# Questions about a minibinder for a DUF3127 domain-containing protein

The target is a bacterial DUF3127 domain-containing protein.

Target sequence: MQITGKLHAIFETKQITERFQKREFVVETAENPSYPQMVLFQLTGDRCQNIDPYKLGDNVTVEFNVRGREWQSPSGEIKYFNSLDAWTVTSDSDSATEQPTFEAEMPWPENEDVPF

Starting binder sequence: HLSEEEIELLMERMAQRFFNQFEEYLAQYEEIVSRALLRRFKNDFREDLREVLREFRRRLRRGADAEELLFEFYPILQDVYDWMKEEFERALRQ

Here is the predicted structure of the unmutated complex.
Amino acid sequence: MQITGKLHAIFETKQITERFQKREFVVETAENPSYPQMVLFQLTGDRCQNIDPYKLGDNVTVEFNVRGREWQSPSGEIKYFNSLDAWTVTSDSDSATEQPTFEAEMPWPENEDVPF
Amino acid sequence: HLSEEEIELLMERMAQRFFNQFEEYLAQYEEIVSRALLRRFKNDFREDLREVLREFRRRLRRGADAEELLFEFYPILQDVYDWMKEEFERALRQ
């Protein structure tokens, strides 16, 4: 499954055991601008690094799985836990080539043209 | 409400259930992979669960609310279990 939105929060990596870590982040969805949603994702294991290239405010696309569990509490109440387990995070911005070509040094009309 | 001892026992039982589930999962591979690989993963998961239990007990002794702590730690057990299965499947590719 996939969602696109603005990176709203990035939490600290939690070291759960010597070999297992988890990191949470929040994306504000733009699918319906009238009803923005704050969607919590988690990265587990070595995937925790997948958020490192991005900063708050970046527009990102997240690929994830939905996981759900049923649990009965000590009081006998049944609880449900959902998680959105992200495996890829990509930028929504197009990547230009990282090195300019000779054409980059010969600009057409200035992009900073001031309308009169 | 349950005592600290009862809460600790519930957490231990939850961890034991995850361990039993992992053993059942690995049993599907007994004819496919070495017994040494299966034993390694069982031992690794057992140690991971002991680490989670140790942290749970530490938080409980420091005065964390016991039922809130169970809510916090049940998904953690699930995450460790799911990750351990992913690690095993990665090892099968090697």
């Amino acid at each position: 499954m996939q969602i696109t939105g603005k990176l709203h929060a990035i939490f600290e990596t939690k070291q759960i055991t010597e070999r297992f870590q988890k990191r949470e982040f929040v994306v504000e969805t733009a699918e319906n601008p009238s009803y923005p949603q704050m969607v919590l994702f988690q990265l587990t294991g070595d995937r925790c690094q997948n958020i490192d290239p991005y900063k708050l405010g970046d527009n990102v696309t997240v690929e994830f799985n939905v996981r759900g569990r049923e649990w009965q509490s000590p009081s006998g109440e049944i609880k449900y836990f959902n998680s959105l387990d992200a495996w890829t995070v990509t930028s929504d911005s197009d990547s230009a080539t990282e090195q300019p070509t000779f054409e980059a040094e010969m600009p057409w009309p200035e992009n900073e043209d001031v309308p009169f | 409400h349950l005592s600290e001892e009862e809460i600790e026992l519930l957490m231990e039982r939850m961890a034991q259930r995850f361990f039993n589930q992992f053993e059942e999962y690995l049993a599907q591979y007994e004819e496919i992979v070495s017994r040494a690989l299966l034993r390694r993963f069982k031992n690794d998961f057992r140690e991971d669960l002991r680490e989670v239990l140790r942290e749970f007990r530490r938080r409980l002794r420091r005065g964390a609310d016991a039922e809130e702590l169970l809510f916090e730690f049940y998904p953690i057990l699930q995450d460790v279990y799911d990750w351990m299965k992913e690690e095993f499947e990665r090892a099968l590719r090697q």

Every structure and every outcome below is a computed prediction from a structure prediction model, and none has been checked by experiment.

## Around Arg19, Arg69 and Pro74

In the starting design, the binder's Asp44, on helix 2, packs against the target's Arg19, forms a salt bridge with it and hydrogen-bonds to it through its own backbone. Arg90, on helix 3, pairs with the target's Asp46. I'm worried that changing aspartate 44 to glutamine and arginine 90 to lysine might wreck binding. Should I be?

No, the prediction leaves binding about where it was, so the starting design remains the best design so far. Gln44 keeps only its packing on Arg19, while Lys90 still pairs with Asp46. Glutamine has no charge to offer Arg19, but that loss doesn't seem to cost much here.

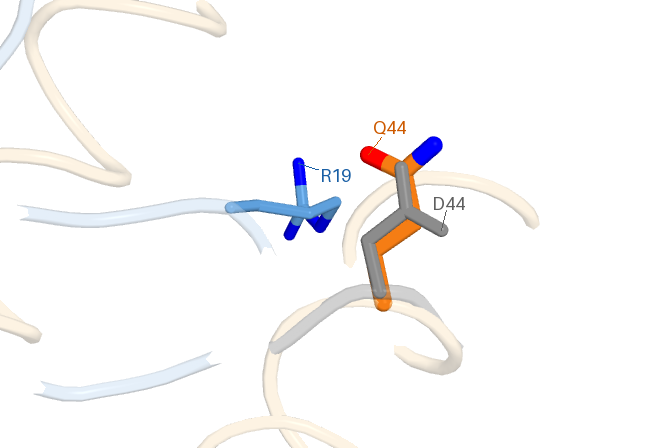
Aspartate 44 to glutamine beside the target's Arg19, with the old side chain in gray, the new one in orange and the target residue in blue. Only one of the repeated predictions is pictured each time, with dashes for its possible hydrogen bonds; the description keeps to bonds found in a majority of the models.

On helix 3, the binder's Gln78 hydrogen-bonds to the target's Arg69 and packs against it, and Trp83 lies against Arg19, Phe20 and Gly45. Would you kindly let me know whether the mutant with glutamine 78 to tyrosine and tryptophan 83 to phenylalanine is predicted to improve on the best design so far?

No, the two are predicted to be roughly equal, and neither replacement is kept. Tyr78 still packs on Arg69 but loses the hydrogen bond, and Phe83 touches the same three residues as tryptophan did. A smaller aromatic ring can apparently fill that role.

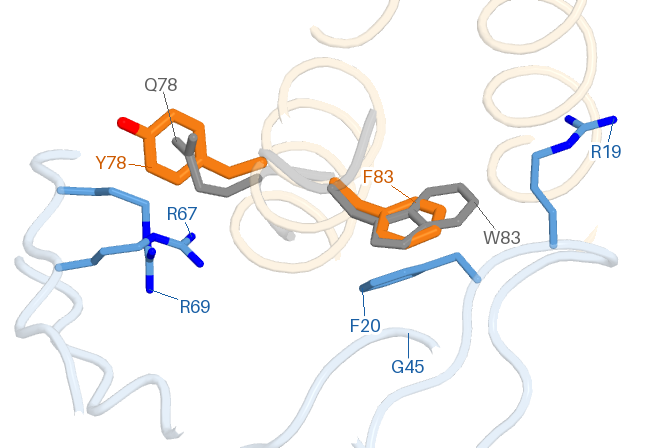
Glutamine 78 to tyrosine and tryptophan 83 to phenylalanine, shown with target residues Arg19, Phe20, Gly45, Arg67 and Arg69.

Near the binder's start, Leu2 in a loop and Leu10 on helix 1 both rest against the target's Pro74. Is binding enhanced by the mutant with leucine 2 to valine and leucine 10 to methionine?

No, it is essentially unaltered in the prediction, and the best design so far stands. Met10 still meets Pro74, whereas Val2 has no lasting contact with the target, perhaps because its side chain is shorter. The modelled contact at position 2 seems to carry little weight.

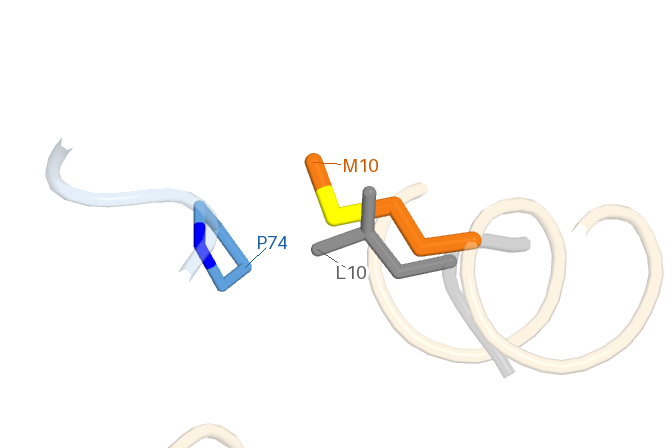
Leucine 10 to methionine beside the target's Pro74.

Leu10 comes up again, this time with Ile32, a loop residue that has no steady contact with the target. Does the mutant with leucine 10 to isoleucine and isoleucine 32 to valine represent an improvement in binding?

No; predicted binding is neither better nor worse, so both original residues stay. Ile10 keeps the contact with Pro74, and Val32 stays clear of the target. Swapping one greasy side chain for another of similar size probably changes little at either place.

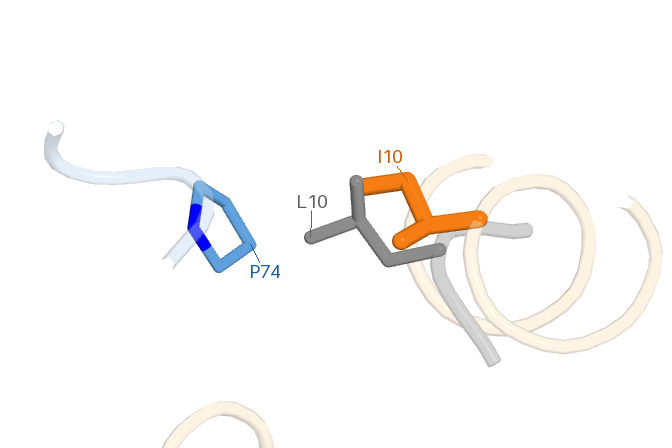
Leucine 10 to isoleucine beside the target's Pro74.

## The charged side of helix 3

Arg90 returns on its own, still paired with the target's Asp46. Does arginine 90 to histidine give this binder better affinity for the target than the best design so far has?

No, the predicted affinity is about equal, and arginine stays. His90 makes no steady contact, which fits a shorter side chain that is often uncharged. The salt bridge to Asp46 therefore looks dispensable in these models.

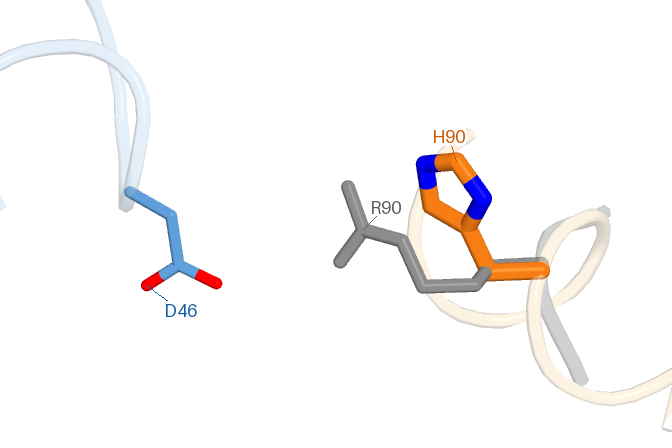
Arginine 90 to histidine near the target's Asp46.

The binder's Pro75 packs on the target's Phe81, and one helix turn or two further on, Asp82 forms a salt bridge with Arg67. What happens to binding in the mutant with proline 75 to glutamine and aspartate 82 to glutamate?

It likely goes up: the mutant is predicted to be better and becomes the best design so far, carrying both replacements forward. Gln75 still packs on Phe81. Glu82 keeps the salt bridge and also packs on Arg67, plausibly because glutamate is longer. The two came together, so neither can be credited alone.

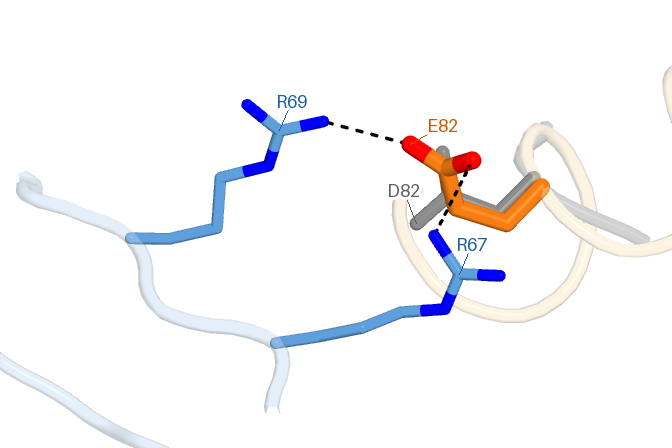
Aspartate 82 to glutamate near the target's Arg67 and Arg69, with the old binder laid onto the new pose.

In this new best design, Asp44 still holds Arg19 by packing, a salt bridge and a backbone hydrogen bond, and Gln78 now only packs on Arg69. I'm worried that aspartate 44 to asparagine with glutamine 78 to aspartate might wreck binding. Should I be?

No, the pair is predicted to enhance it, and both replacements are carried forward in the best design so far. Asn44 gives up the salt bridge but keeps the packing and the backbone hydrogen bond. Asp78 gains salt bridges with Arg67 and Arg69, a likely benefit of placing negative charge beside two arginines. The modelled pose also shifts, and the credit can't be divided.

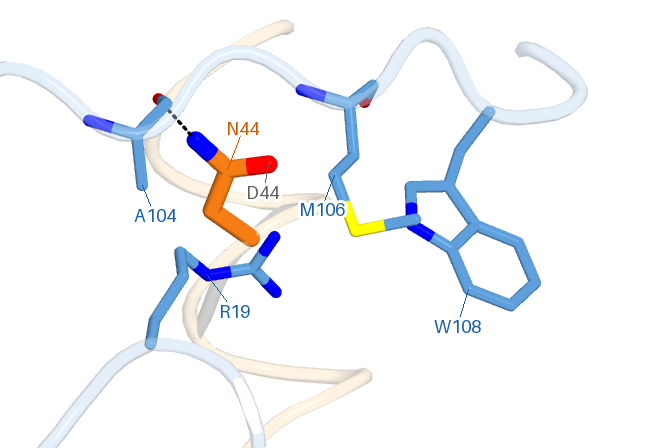
Aspartate 44 to asparagine with target residues Arg19, Ala104, Met106 and Trp108, the old binder laid onto the new pose.

The binder's Glu67, on helix 3, hydrogen-bonds to the target's Ser75 but sits near the like-charged Glu77. Would you kindly say whether glutamate 67 to valine is predicted to improve on the best design so far?

No, it comes out roughly equal, so glutamate stays. Val67 packs on the target's Trp71 instead, and the pose moves somewhat. One reading is that greasy contact makes up for the lost hydrogen bond while the nearby negative charges are no longer an issue.

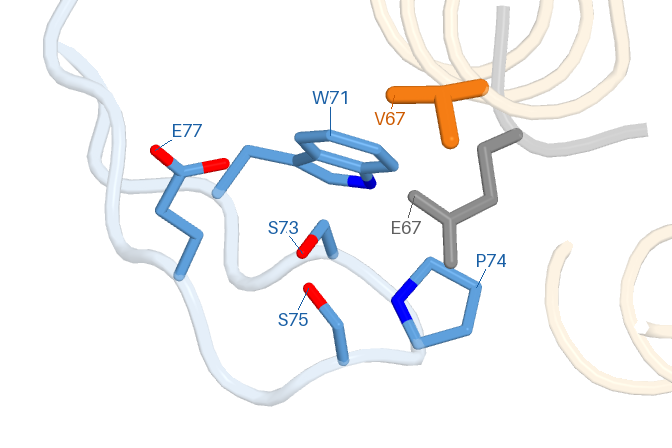
Glutamate 67 to valine among target residues Trp71, Ser73, Pro74, Ser75 and Glu77.

## Helix 2, Ile16 and the Pro74 corner

The binder's Asn44 packs on Arg19 and hydrogen-bonds to it through its backbone, while Arg39, also on helix 2, has no steady contact. Is binding enhanced by the mutant with arginine 39 to histidine and asparagine 44 to tryptophan?

No, predicted binding is essentially unaltered, and neither replacement is kept. Trp44 packs on Arg19 without the backbone hydrogen bond, and His39 remains out of contact. The broad aromatic surface may compensate for the missing bond.

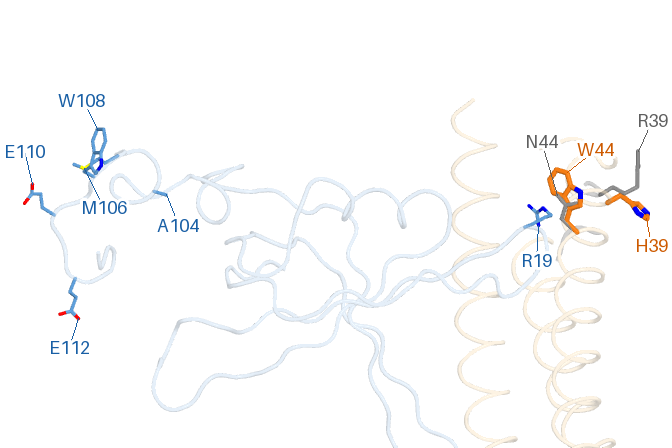
Asparagine 44 to tryptophan and arginine 39 to histidine, with target residues Arg19, Ala104, Met106, Trp108, Glu110 and Glu112.

On helix 3, the binder's Ile76 packs on the target's Ile16. Does isoleucine 76 to leucine represent an improvement in binding?

No; binding is predicted to be neither better nor worse, so isoleucine stays. Leu76 makes the same contact, as might be expected of two greasy side chains of equal size.

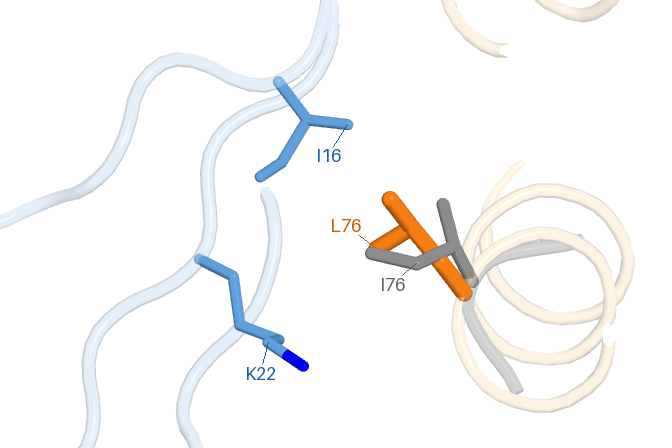
Isoleucine 76 to leucine near the target's Ile16 and Lys22.

Leu2 still rests on Pro74, and Asn43, on helix 2, has no steady contact with the target. Does the mutant with leucine 2 to phenylalanine and asparagine 43 to serine give better affinity than the best design so far has?

No, about equal affinity is predicted, and both original residues remain. Phe2 still packs on Pro74, and Ser43 touches nothing steadily. The extra aromatic bulk at position 2 brings no visible gain.

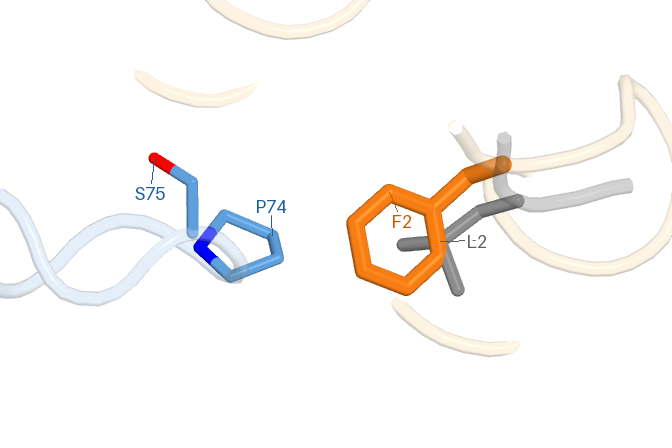
Leucine 2 to phenylalanine beside the target's Pro74 and Ser75.

What happens to binding when the same Ile76, packed on Ile16, changes from isoleucine to threonine?

It likely stays put, and isoleucine is retained. Thr76 has only a marginal contact with Ile16, in keeping with its smaller, more polar side chain. The pose shifts, and the binder's Glu67 now packs on the target's Ser73, which might offset the loss.

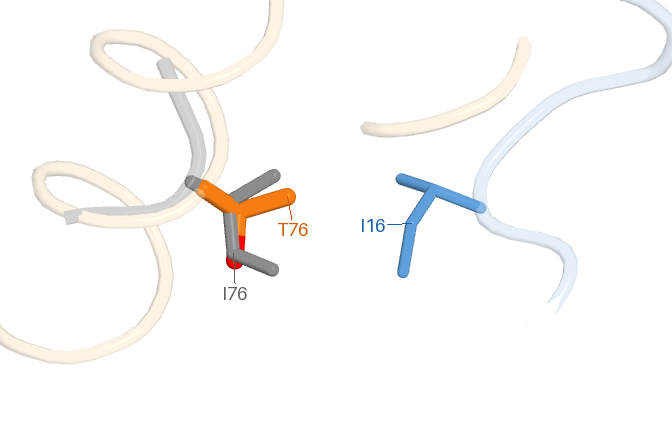
Isoleucine 76 to threonine near the target's Ile16.

Leu10 still sits against Pro74, a greasy residue on a greasy surface. I'm worried that leucine 10 to arginine might wreck binding. Should I be?

No, it seems to leave predicted binding alone, though leucine stays in the best design so far. Arg10 still packs on Pro74, presumably through the carbon-rich part of its long side chain.

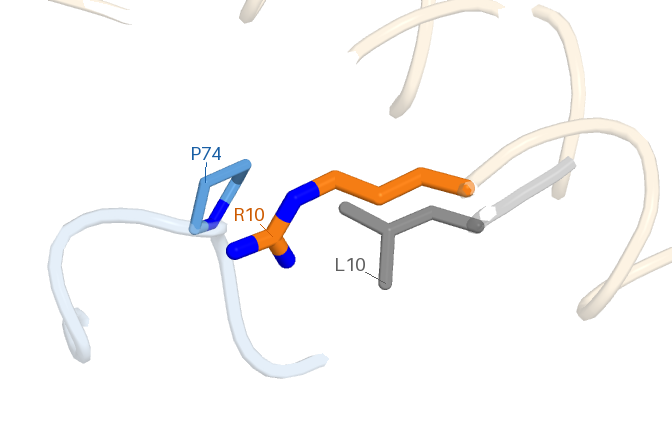
Leucine 10 to arginine beside the target's Pro74.

Leu2 is replaced once more, together with Arg50, a helix 2 residue without steady target contact. Would you kindly let me know whether leucine 2 to methionine with arginine 50 to threonine is predicted to be an improvement?

No, the mutant is roughly equal to the best design so far, which is unchanged. Met2 packs on Pro74 as leucine did, and Thr50 stays out of contact. The pose shifts, and Asp48 picks up packing on Arg19, with no evident benefit.

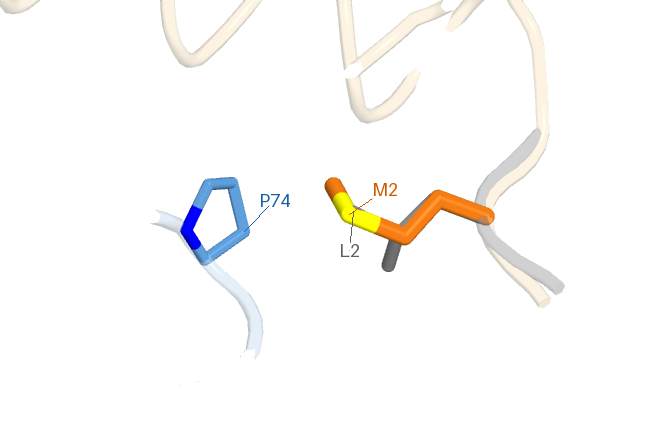
Leucine 2 to methionine beside the target's Pro74, with the old binder laid onto the new pose.

Glu67 still bonds to Ser75 close to Glu77, and Phe19, on helix 1, has no steady target contact. Is binding enhanced by the mutant with phenylalanine 19 to leucine and glutamate 67 to isoleucine?

No, it is predicted to be essentially unaltered, so both replacements are dropped. Ile67 packs on Trp71 and Pro74, while Leu19 stays out of contact. As with valine, greasy packing seems to stand in for the polar contact.

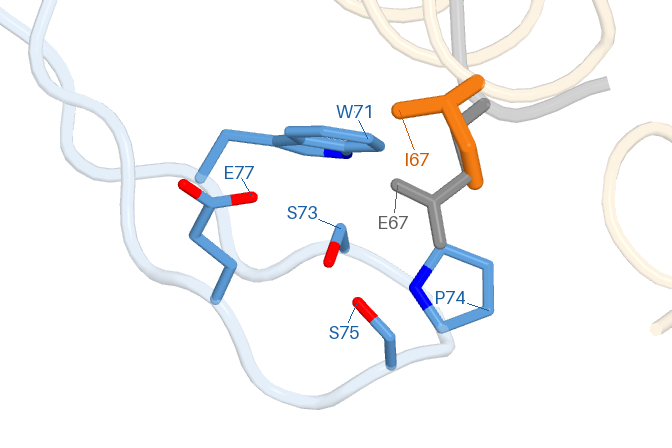
Glutamate 67 to isoleucine among target residues Trp71, Ser73, Pro74, Ser75 and Glu77.

On helix 2, the binder's Glu47 forms a salt bridge with Arg19, and Arg50 again has no steady contact. Does the mutant with glutamate 47 to alanine and arginine 50 to glutamine represent an improvement in binding?

No; predicted binding is neither better nor worse, and the original pair stays. Ala47 has only a slight contact with Arg19, and Gln50 has none that lasts. Asp48 also pairs with Arg19, which may be why losing one negative charge is tolerated.

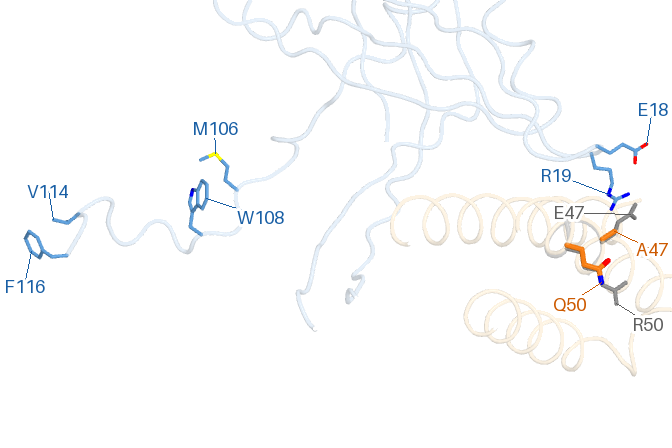
Glutamate 47 to alanine and arginine 50 to glutamine, with target residues Glu18, Arg19, Met106, Trp108, Val114 and Phe116.

## Thr17 and the Trp71–Phe81 patch

The binder's Asp48 hydrogen-bonds to the target's Thr17, packs on it and forms a salt bridge with Arg19. Does aspartate 48 to tyrosine give better affinity than the best design so far has?

No, poorer affinity is predicted, and aspartate stays. Tyr48 packs on Arg19 and Phe20 but loses the contacts with Thr17 and the charge pairing. The pose shifts, and Asn44 loses its hold on Arg19. Glu51 gains a hydrogen bond to Thr17 and a salt bridge with Arg19, which seemingly don't make up for this.

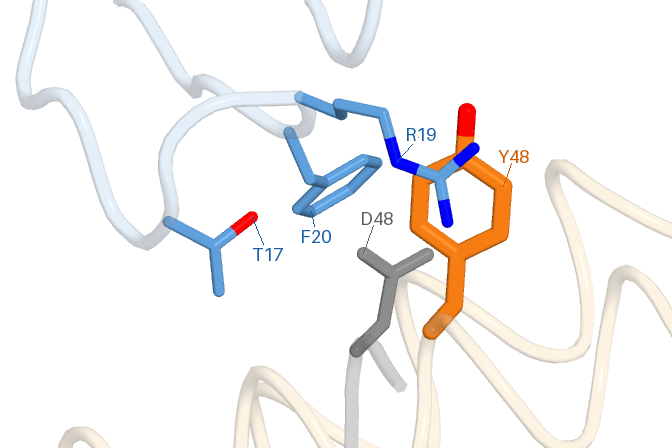
Aspartate 48 to tyrosine near target residues Thr17, Arg19 and Phe20.

On helix 3, the binder's Tyr74 packs on the target's Arg69, Trp71 and Phe81. What happens to binding in the mutant with tyrosine 74 to phenylalanine?

It likely goes up, and this replacement is carried forward. Phe74 touches the same three residues, and Asp78 also comes to pack on Phe81 as the pose shifts. Losing a polar hydroxyl probably suits this aromatic patch, since tyrosine showed no hydrogen bond there.

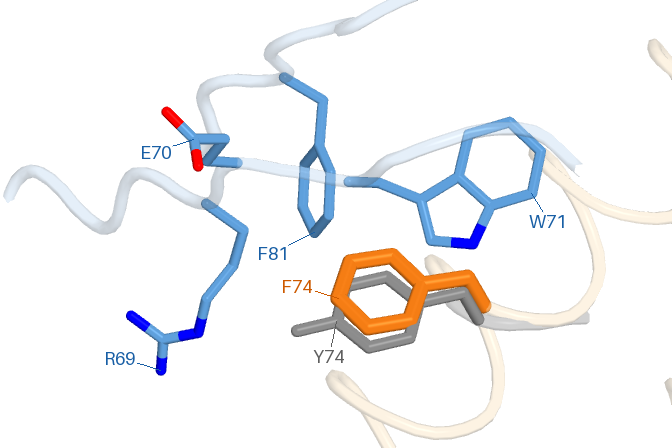
Tyrosine 74 to phenylalanine among target residues Arg69, Glu70, Trp71 and Phe81.

This last mutant is the best design overall, predicted to be far better than the start. It carries Asn44, Phe74, Gln75, Asp78 and Glu82.

Final binder sequence: HLSEEEIELLMERMAQRFFNQFEEYLAQYEEIVSRALLRRFKNNFREDLREVLREFRRRLRRGADAEELLFEFFQILDDVYEWMKEEFERALRQ

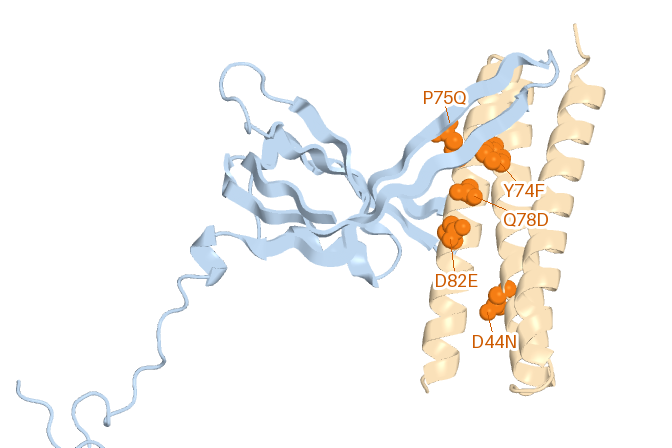
The whole final complex, with the target in pale blue, the binder in pale orange and the side chains that differ from the start as orange spheres.

## What this target wants from a binder

The predictions favor a helix 3 that is aromatic on one side and acidic on another. Phe71 and Phe74 meet Trp71 and Phe81, and phenylalanine is the clearest choice at 74, where it was tested alone. Acids at 78 and 82 suit Arg67 and Arg69, though each arrived with a second replacement, so their separate worth is uncertain. The same doubt covers glutamine 75 and asparagine 44.

On helix 2, aspartate 48 is worth keeping for Thr17 and Arg19; a bulky aromatic there is the one replacement predicted to hurt. Position 44 looks more forgiving, as glutamine and tryptophan both held level.

Other positions tolerate change. Residues 2 and 10 accept varied side chains against Pro74, 76 takes leucine or threonine, and 67 takes valine or isoleucine. An aromatic residue at 83 appears to be enough, and the charges at 47 and 90 seem expendable one at a time. Leu70, Asp79, Val80 and Glu86 also make contacts in the final model, but were never varied, so their importance is still a guess.